# Substitutions in a minibinder for an IS200-like transposase domain

An arginine on one strand of the target meets the starting binder in several ways: through backbone hydrogen bonds, side-chain packing and a salt bridge. It belongs to a transposase IS200-like domain-containing protein from Geomicrobium sp. JCM 19055, and the binder is a 63-residue miniprotein.

Target sequence: MTVYWQDNPEYGFLVQHTILMPAATKKRIIFHDDYDYLRYYRLLQAAKESYPFELHAYCLMPNHIHLLLETIDHSTTPIMKSVHANYAIYFNKRYDLCGHVFQGRYKAHLIGTLPYFKSASRYIHQNPIEAKLVQQPQDYRWSSYKLYFKPYKQTLVSTEKTLSYFQGIEHYHDFVWGQSPSALKRRGTVPES

Starting binder: QETYVDENGNLFTIDENGKKQEFPAAIGFFRFADDDEEDEEEDDKEMDEAFEKIREAAKKDAQ

Predicted structure:
Amino acid sequence: MTVYWQDNPEYGFLVQHTILMPAATKKRIIFHDDYDYLRYYRLLQAAKESYPFELHAYCLMPNHIHLLLETIDHSTTPIMKSVHANYAIYFNKRYDLCGHVFQGRYKAHLIGTLPYFKSASRYIHQNPIEAKLVQQPQDYRWSSYKLYFKPYKQTLVSTEKTLSYFQGIEHYHDFVWGQSPSALKRRGTVPES
Amino acid sequence: QETYVDENGNLFTIDENGKKQEFPAAIGFFRFADDDEEDEEEDDKEMDEAFEKIREAAKKDAQ
Repeated sequence: MTVYWQDNPEYGFLVQHTILMPAATKKRIIFHDDYDYLRYYRLLQAAKESYPFELHAYCLMPNHIHLLLETIDHSTTPIMKSVHANYAIYFNKRYDLCGHVFQGRYKAHLIGTLPYFKSASRYIHQNPIEAKLVQQPQDYRWSSYKLYFKPYKQTLVSTEKTLSYFQGIEHYHDFVWGQSPSALKRRGTVPES
Repeated sequence: QETYVDENGNLFTIDENGKKQEFPAAIGFFRFADDDEEDEEEDDKEMDEAFEKIREAAKKDAQ
């Protein structure tokens, strides 16, 4: 079903009532296309400029978000309020959702130990694989995993602290990907020459 | 800001006065939902299950 929307006032009311998304899907999906993911990403960047923090990992799943976040001078409240209130306004306007249909809801746990920090990092980067969106963590566009291999290309995610707990990126990769998907990944792949 | 690990595996930082303080990091689970109490309870349960899974994996890694 193609959505025709708000810049046509003659059909605005009818379009709002005839958008046929399954209720559960509409209610739970928060990123429908690349523009939605990019808007959230930009809101995180803007929040970091206003309320400095360290972001060690993220994953933007179609229906939820994980962040591994270290506060500096501001608690998580103003940070998350800025991001999620602005995203909800954007989302409701773009998809012509009346009223206060979506509000940001979140829960966060403090990270008190190194094993918990490592486990949280892995969980975030494994999430797209567990949801069967990709077969390898580096294939998911909307997580921080690929940034660990090329951190210098952006300023939102800080990779150094996480990697400092490992013997380099290969050790971290093995920790995240843990069950090698194949014996074929064994050293037996012989490069030519 | 440097982060340190003590002999028990606890993470901590040192403030500008040289005093030890709790490492101020969190793992968050975020979702958008209607203003519905049933959605709130279901989200809380799902989030708690995710955090327990993370904690159980951390215990296995530490063994």

That arginine is the target's R105. Binder residues 25 to 32 form a strand that pairs with target strands on both sides, and the binder's helix runs from R105 toward the target's P115. Every structure and binding effect here comes from computation, not measurement. Each design is built on the current lead and compared with it, beginning with the starting binder.

1. Binder loop residue D35 only grazes the target's H100, V101 and Q103. Is the D35E variant predicted to retain less affinity than the starting binder? Result: No, it holds more, and becomes the current lead. E35 brushes target V101, Q103 and R105, while binder A50 gains packing against target Y123. The longer acid may reach toward the arginine more easily, but such faint contacts hardly explain the gain.

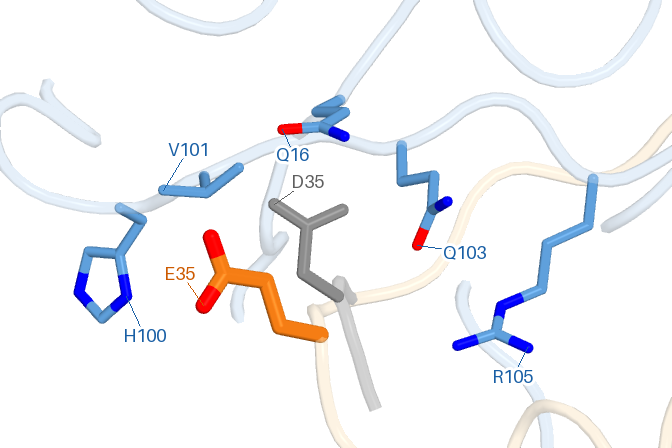
D35E near target V101, Q103 and R105, with the old side chain gray, the new one orange and target residues blue. Dashes in these pictures mark polar contacts in a single prediction; the description keeps to bonds found in a majority of the models.

2. R31, in the binder's central strand, packs against target K27 and H64 and hydrogen-bonds to the backbones of N63 and R105. Would R31Q be expected to loosen the binder's grip? Result: Yes, greatly. The pose shifts, with Q31 resting on target H66 and pairing with K107 instead of R105. The strand seems to slip out of register, so the arginine may help position it, despite the like charge of K27 nearby.

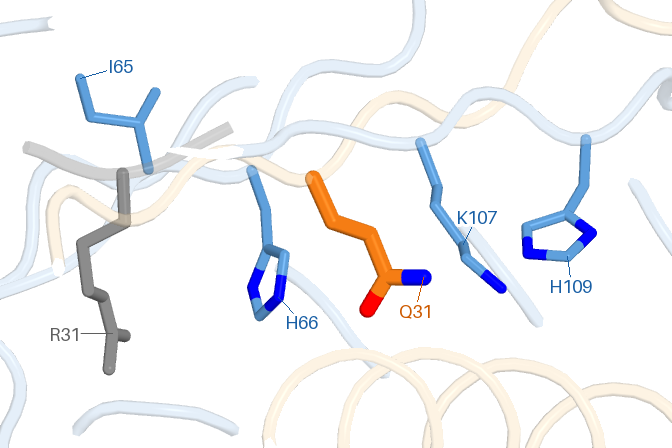
R31Q with target H66 and K107, the old binder laid onto the new pose.

3. F32L/D39Q alters the end of that strand and the following loop. Binder F32 lies against target I30, H84, Y87, F102 and G104, while D39 just reaches R105. Does this pair bring a predicted gain in affinity? Result: No, it reduces affinity. L32 keeps only I30 of those partners and finds A88 and F91, and Q39 brushes target R28. Leucine may suit this aromatic pocket less well, though the lost negative charge could also matter.

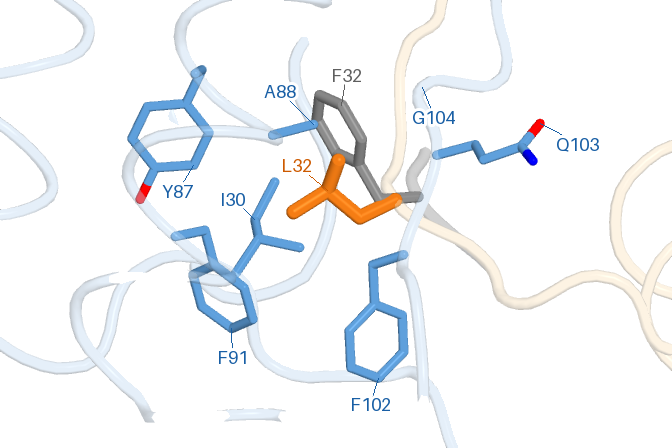
F32L with target I30, Y87, A88, F91 and F102.

4. L11T/R31W revisits binder R31, with its contacts to target K27, H64, N63 and R105. It also replaces L11, a strand residue that bonds to the backbone of target G112 and packs against T113, L114 and F117. Does the variant show enhanced affinity in the model? Result: No, it is sharply diminished. The pose shifts and T11 touches only target L110. W31 keeps the R105 backbone bond but loses K27 and N63. Either substitution could be responsible.

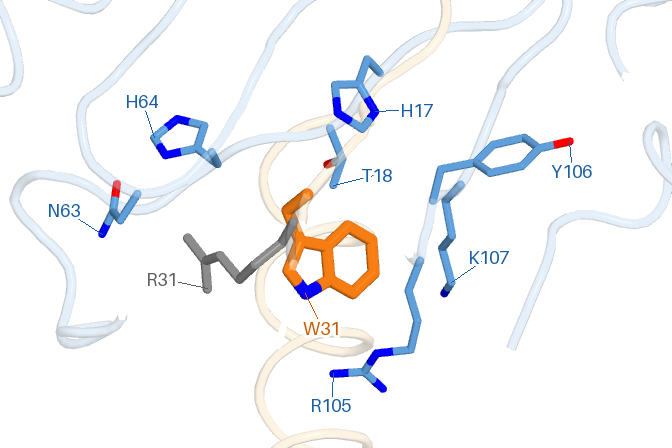
R31W with target N63, H64, R105 and Y106.

5. D34E/D36Q changes two binder loop aspartates. Both hydrogen-bond with target R105, and D34 also forms a salt bridge with target R28. Will the target be bound less tightly, by prediction? Result: Yes, far less tightly. The binder adopts a different pose, with E34 against target R28 and F102 through R105, and Q36 against M21, K26 and R28. The short acids may help fix the loop against this basic patch, but their roles cannot be separated.

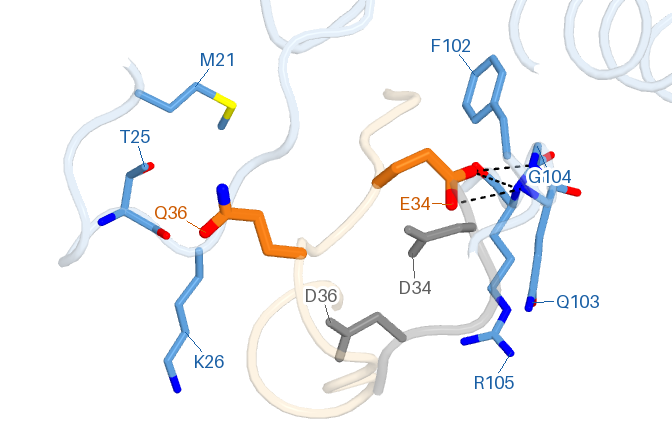
D34E/D36Q with target M21, K26, Q103 and R105, the old binder laid onto the new pose.

6. Binder E22, on a strand just before the central one, makes only glancing contact with target L110. Would an E22H variant be expected to beat the current lead? Result: Probably not; it would fall short. H22 has no lasting target contact, the pose shifts, and binder Q1 and T3 lose their hydrogen bonds to target K161. The glutamate's own contacts do not account for this.

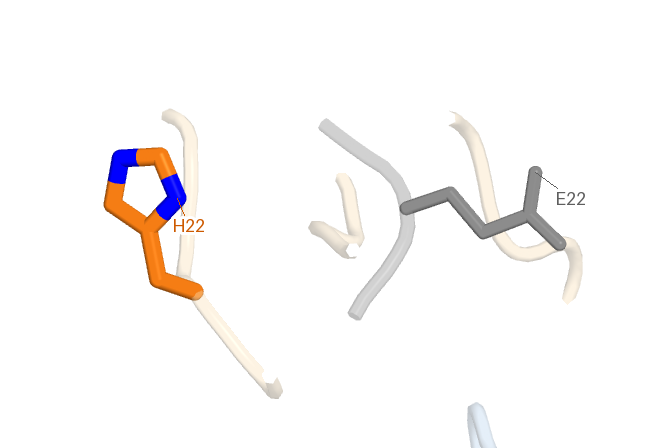
E22H, the old binder laid onto the new pose, with no target residue close enough to draw.

7. F29, midway along the binder's central strand, rests on target H64 and H66 and pairs with the backbone of K107. Is F29L predicted to retain less affinity? Result: Yes, much less. L29 keeps H66 and the backbone bond but loses H64, and the pose shifts. A flat ring probably spans the two histidines in a way that leucine cannot.

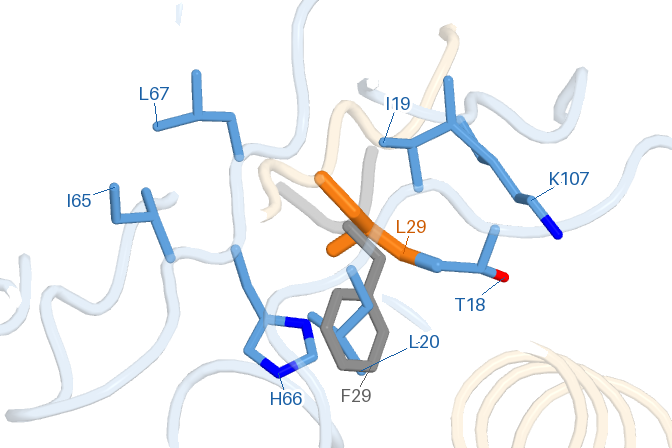
F29L with target H66, L67 and K107.

8. F51, in the binder's helix, covers target K107, A108 and H109. Would F51P lose grip in the model? Result: Yes, its grip would loosen drastically. No reliable pose emerges, so there are no new contacts to interpret. Proline removes the ring and cannot donate the backbone hydrogen bond a helix needs, and either may contribute.

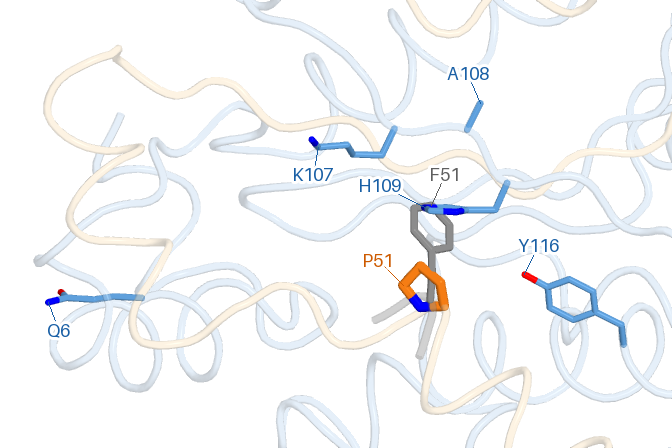
F51P with target K107, A108 and H109.

9. L11M/A33K changes two separate sites. Binder L11 pairs with target G112 and touches T113, L114 and F117, while loop residue A33 pairs with target Q103 and touches R105. Is this a predicted gain-of-affinity pair? Result: Yes, affinity improves, and both substitutions enter the current lead. M11 keeps leucine's contacts and adds target Y165. K33 keeps alanine's but puts a positive charge near R105, and binder D43 loses its salt bridge to that arginine. Methionine's reach is a plausible explanation, though neither substitution is tested alone.

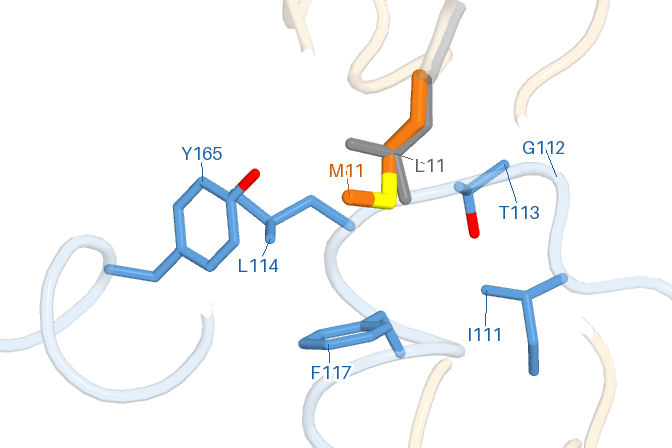
L11M with target G112, L114, F117 and Y165.

10. Binder G28, in the central strand, contributes only a backbone hydrogen bond with target L67. Does G28M show enhanced affinity in the prediction? Result: Yes, enhanced, and it is carried forward. M28 keeps that bond and packs against target T76, M80, Y106 and A108. Glycine apparently leaves a largely hydrophobic space empty, and the flexible methionine fills it without disturbing the pairing.

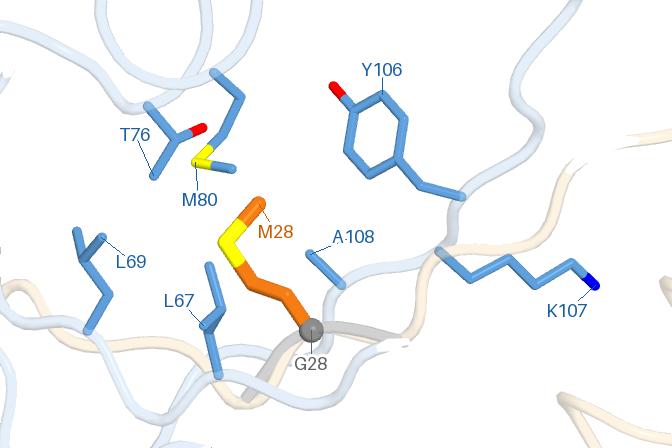
G28M with target T76, M80, Y106 and A108.

11. I54, in the binder's helix, sits against target Y116, S119, A120 and Y123. Is the target expected to be bound less tightly after I54V? Result: No, about equally tightly, and the current lead stands. V54 keeps all four partners and a backbone hydrogen bond to S119, although binder I27 loses touch with Y116. Isoleucine's extra carbon seems dispensable.

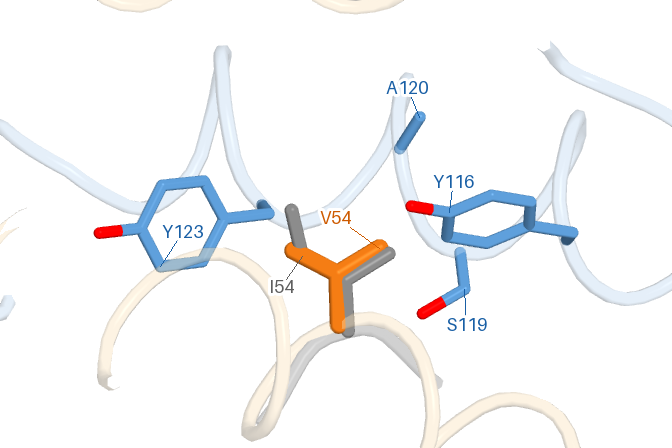
I54V with target Y116, S119, A120 and Y123.

12. P24L/D43G replaces binder P24, a loop residue whose backbone bonds to target T71, and D43, a helix residue now only skimming target R105. Would it beat the current lead in predicted binding? Result: Probably not; it would fall short. L24 keeps the T71 bonds, G43 has no persistent contact, and binder F23 and A25 stop packing against target I111. Both substitutions add backbone flexibility, which may be the cost.

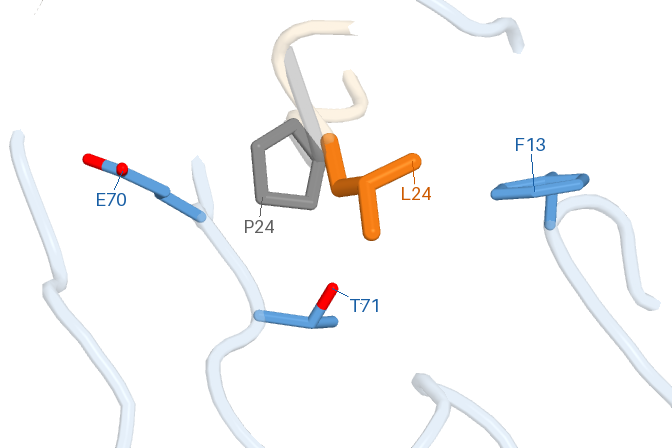
P24L with target E70 and T71.

13. A25M/F32M alters both ends of the binder's central strand. A25 touches target E70 and I111, and F32 touches target I30, H84, F102 and G104. Does the variant retain less computed affinity? Result: Yes, far less. M25 adds target H56, L68 and F117, but binder F23 loses I111, F117 and K161. M32 gives up H84 and G104 and gains A88. Crowding at one end and a missing ring at the other could both contribute.

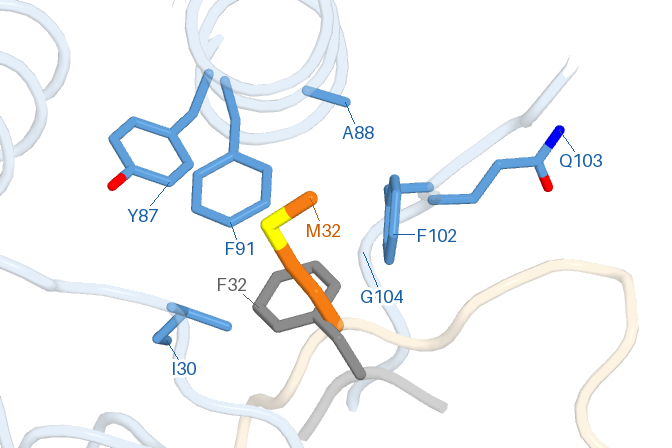
F32M with target I30, A88, F102 and G104.

14. E22F returns to the binder glutamate that grazes target L110. Would this variant be expected to lose grip? Result: Yes, by a wide margin. F22 finds no stable partner, binder T3 loses target K161, and binder V5 loses target L114. As with histidine, contacts near the binder's N-terminus suffer, so E22 may support that region indirectly.

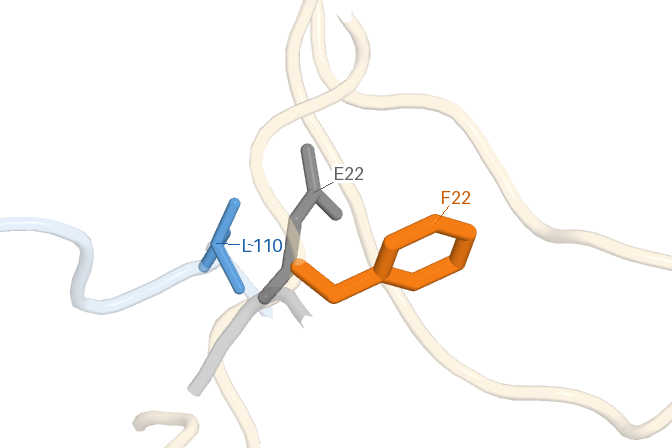
E22F with target L110.

15. Binder loop residue E37 lightly touches target K26. Is E37D a predicted gain-of-affinity substitution? Result: No, affinity is essentially unchanged, and the current lead stays. D37 keeps the charge but makes no regular target contact, suggesting that the touch on K26 is worth little.

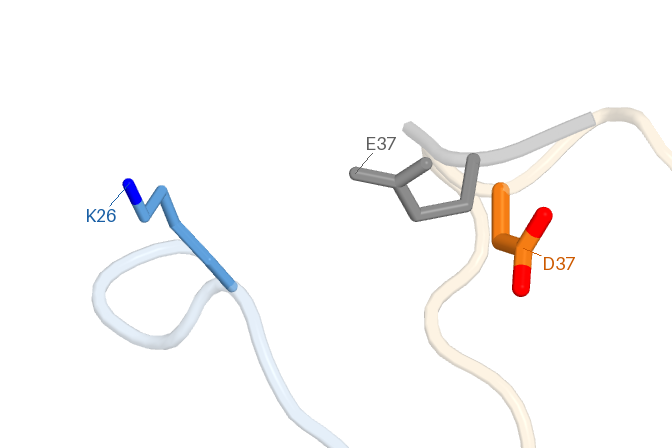
E37D with target K26.

16. A25L changes only the binder alanine that packs against target E70 and I111 and pairs with the I111 backbone. Does it show enhanced affinity in the model? Result: No, it is greatly diminished. L25 adds target L68, L69 and F117, but binder F23 again loses I111, F117 and K161. With both leucine and methionine, the larger side chain appears to take space that F23 uses better.

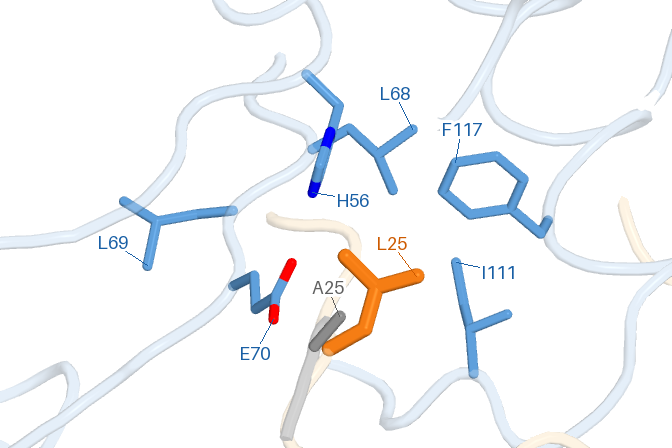
A25L with target L68, E70, I111 and F117.

17. D48, in the binder's helix, forms a salt bridge with target K107. Will predicted binding be less tight after D48T? Result: No, it is about as tight, and D48 stays. T48 scarcely reaches the lysine. The bridge may add little because binder D44 can also pair with K107.

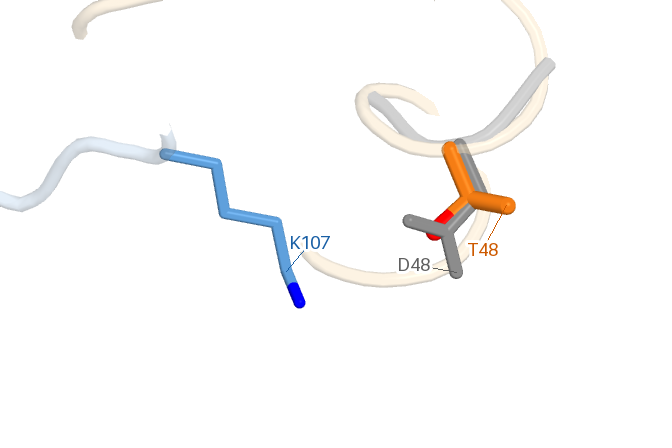
D48T with target K107.

18. A62, at the end of the binder's helix, rests on target P115. Would A62V be expected to beat the current lead? Result: Probably not; they would be about even, so A62 stays. V62 touches the same proline, and binder R55 gains a hydrogen bond to target H109. The extra bulk seems to find nothing more to fill.

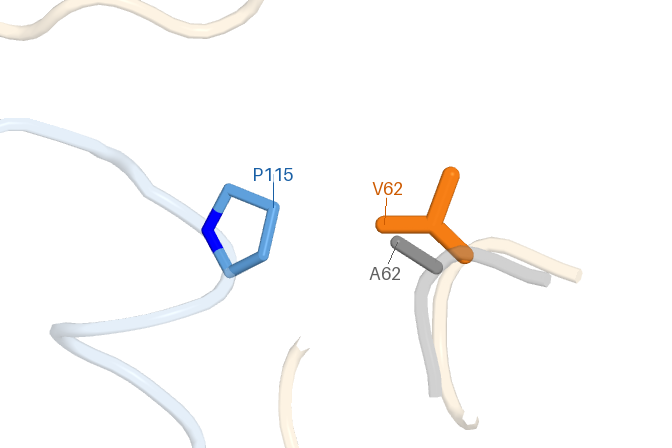
A62V with target P115.

The best design overall is design 10, carrying L11M/G28M/A33K/D35E. It is predicted to bind far better than the starting binder, with a confidently modelled interface.

Final binder: QETYVDENGNMFTIDENGKKQEFPAAIMFFRFKDEDEEDEEEDDKEMDEAFEKIREAAKKDAQ

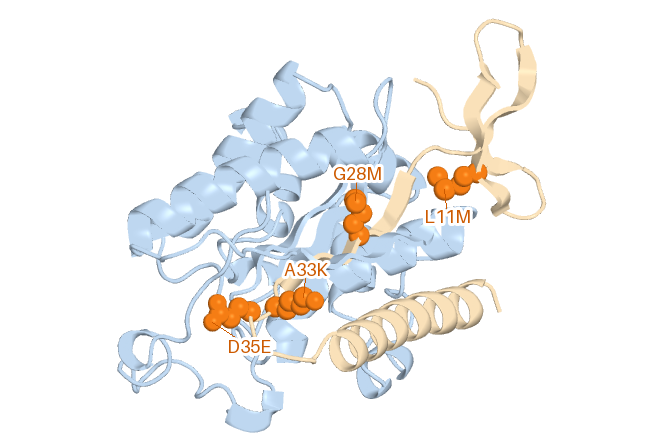
The final complex, with the target pale blue, the binder pale orange and side chains that differ from the start as orange spheres.

The predictions favor a binder whose strand at positions 25 to 32 stays in register between the target's strands. They favor a small residue at binder position 25, leaving room for F23, and methionine at 28 to fill the space by target M80 and Y106. Phenylalanine at 29 and arginine at 31 suit the surface around target H64. Binder I27 and F30 supply further hydrophobic packing but are never varied. On evidence from paired substitutions only, the predictions also favor phenylalanine at 32 and methionine at 11.

Around the target's basic R28 and R105, the favored binder loop keeps D34 and D36 and has glutamate at 35. The binder's helix packs through F51 and either isoleucine or valine at 54, while positions 37, 48 and 62 tolerate the modest changes tried. The predictions argue against bulk at 25, proline at 51 and aromatic replacements for E22, and they show that added contacts can cost more than they bring when a neighbor is displaced.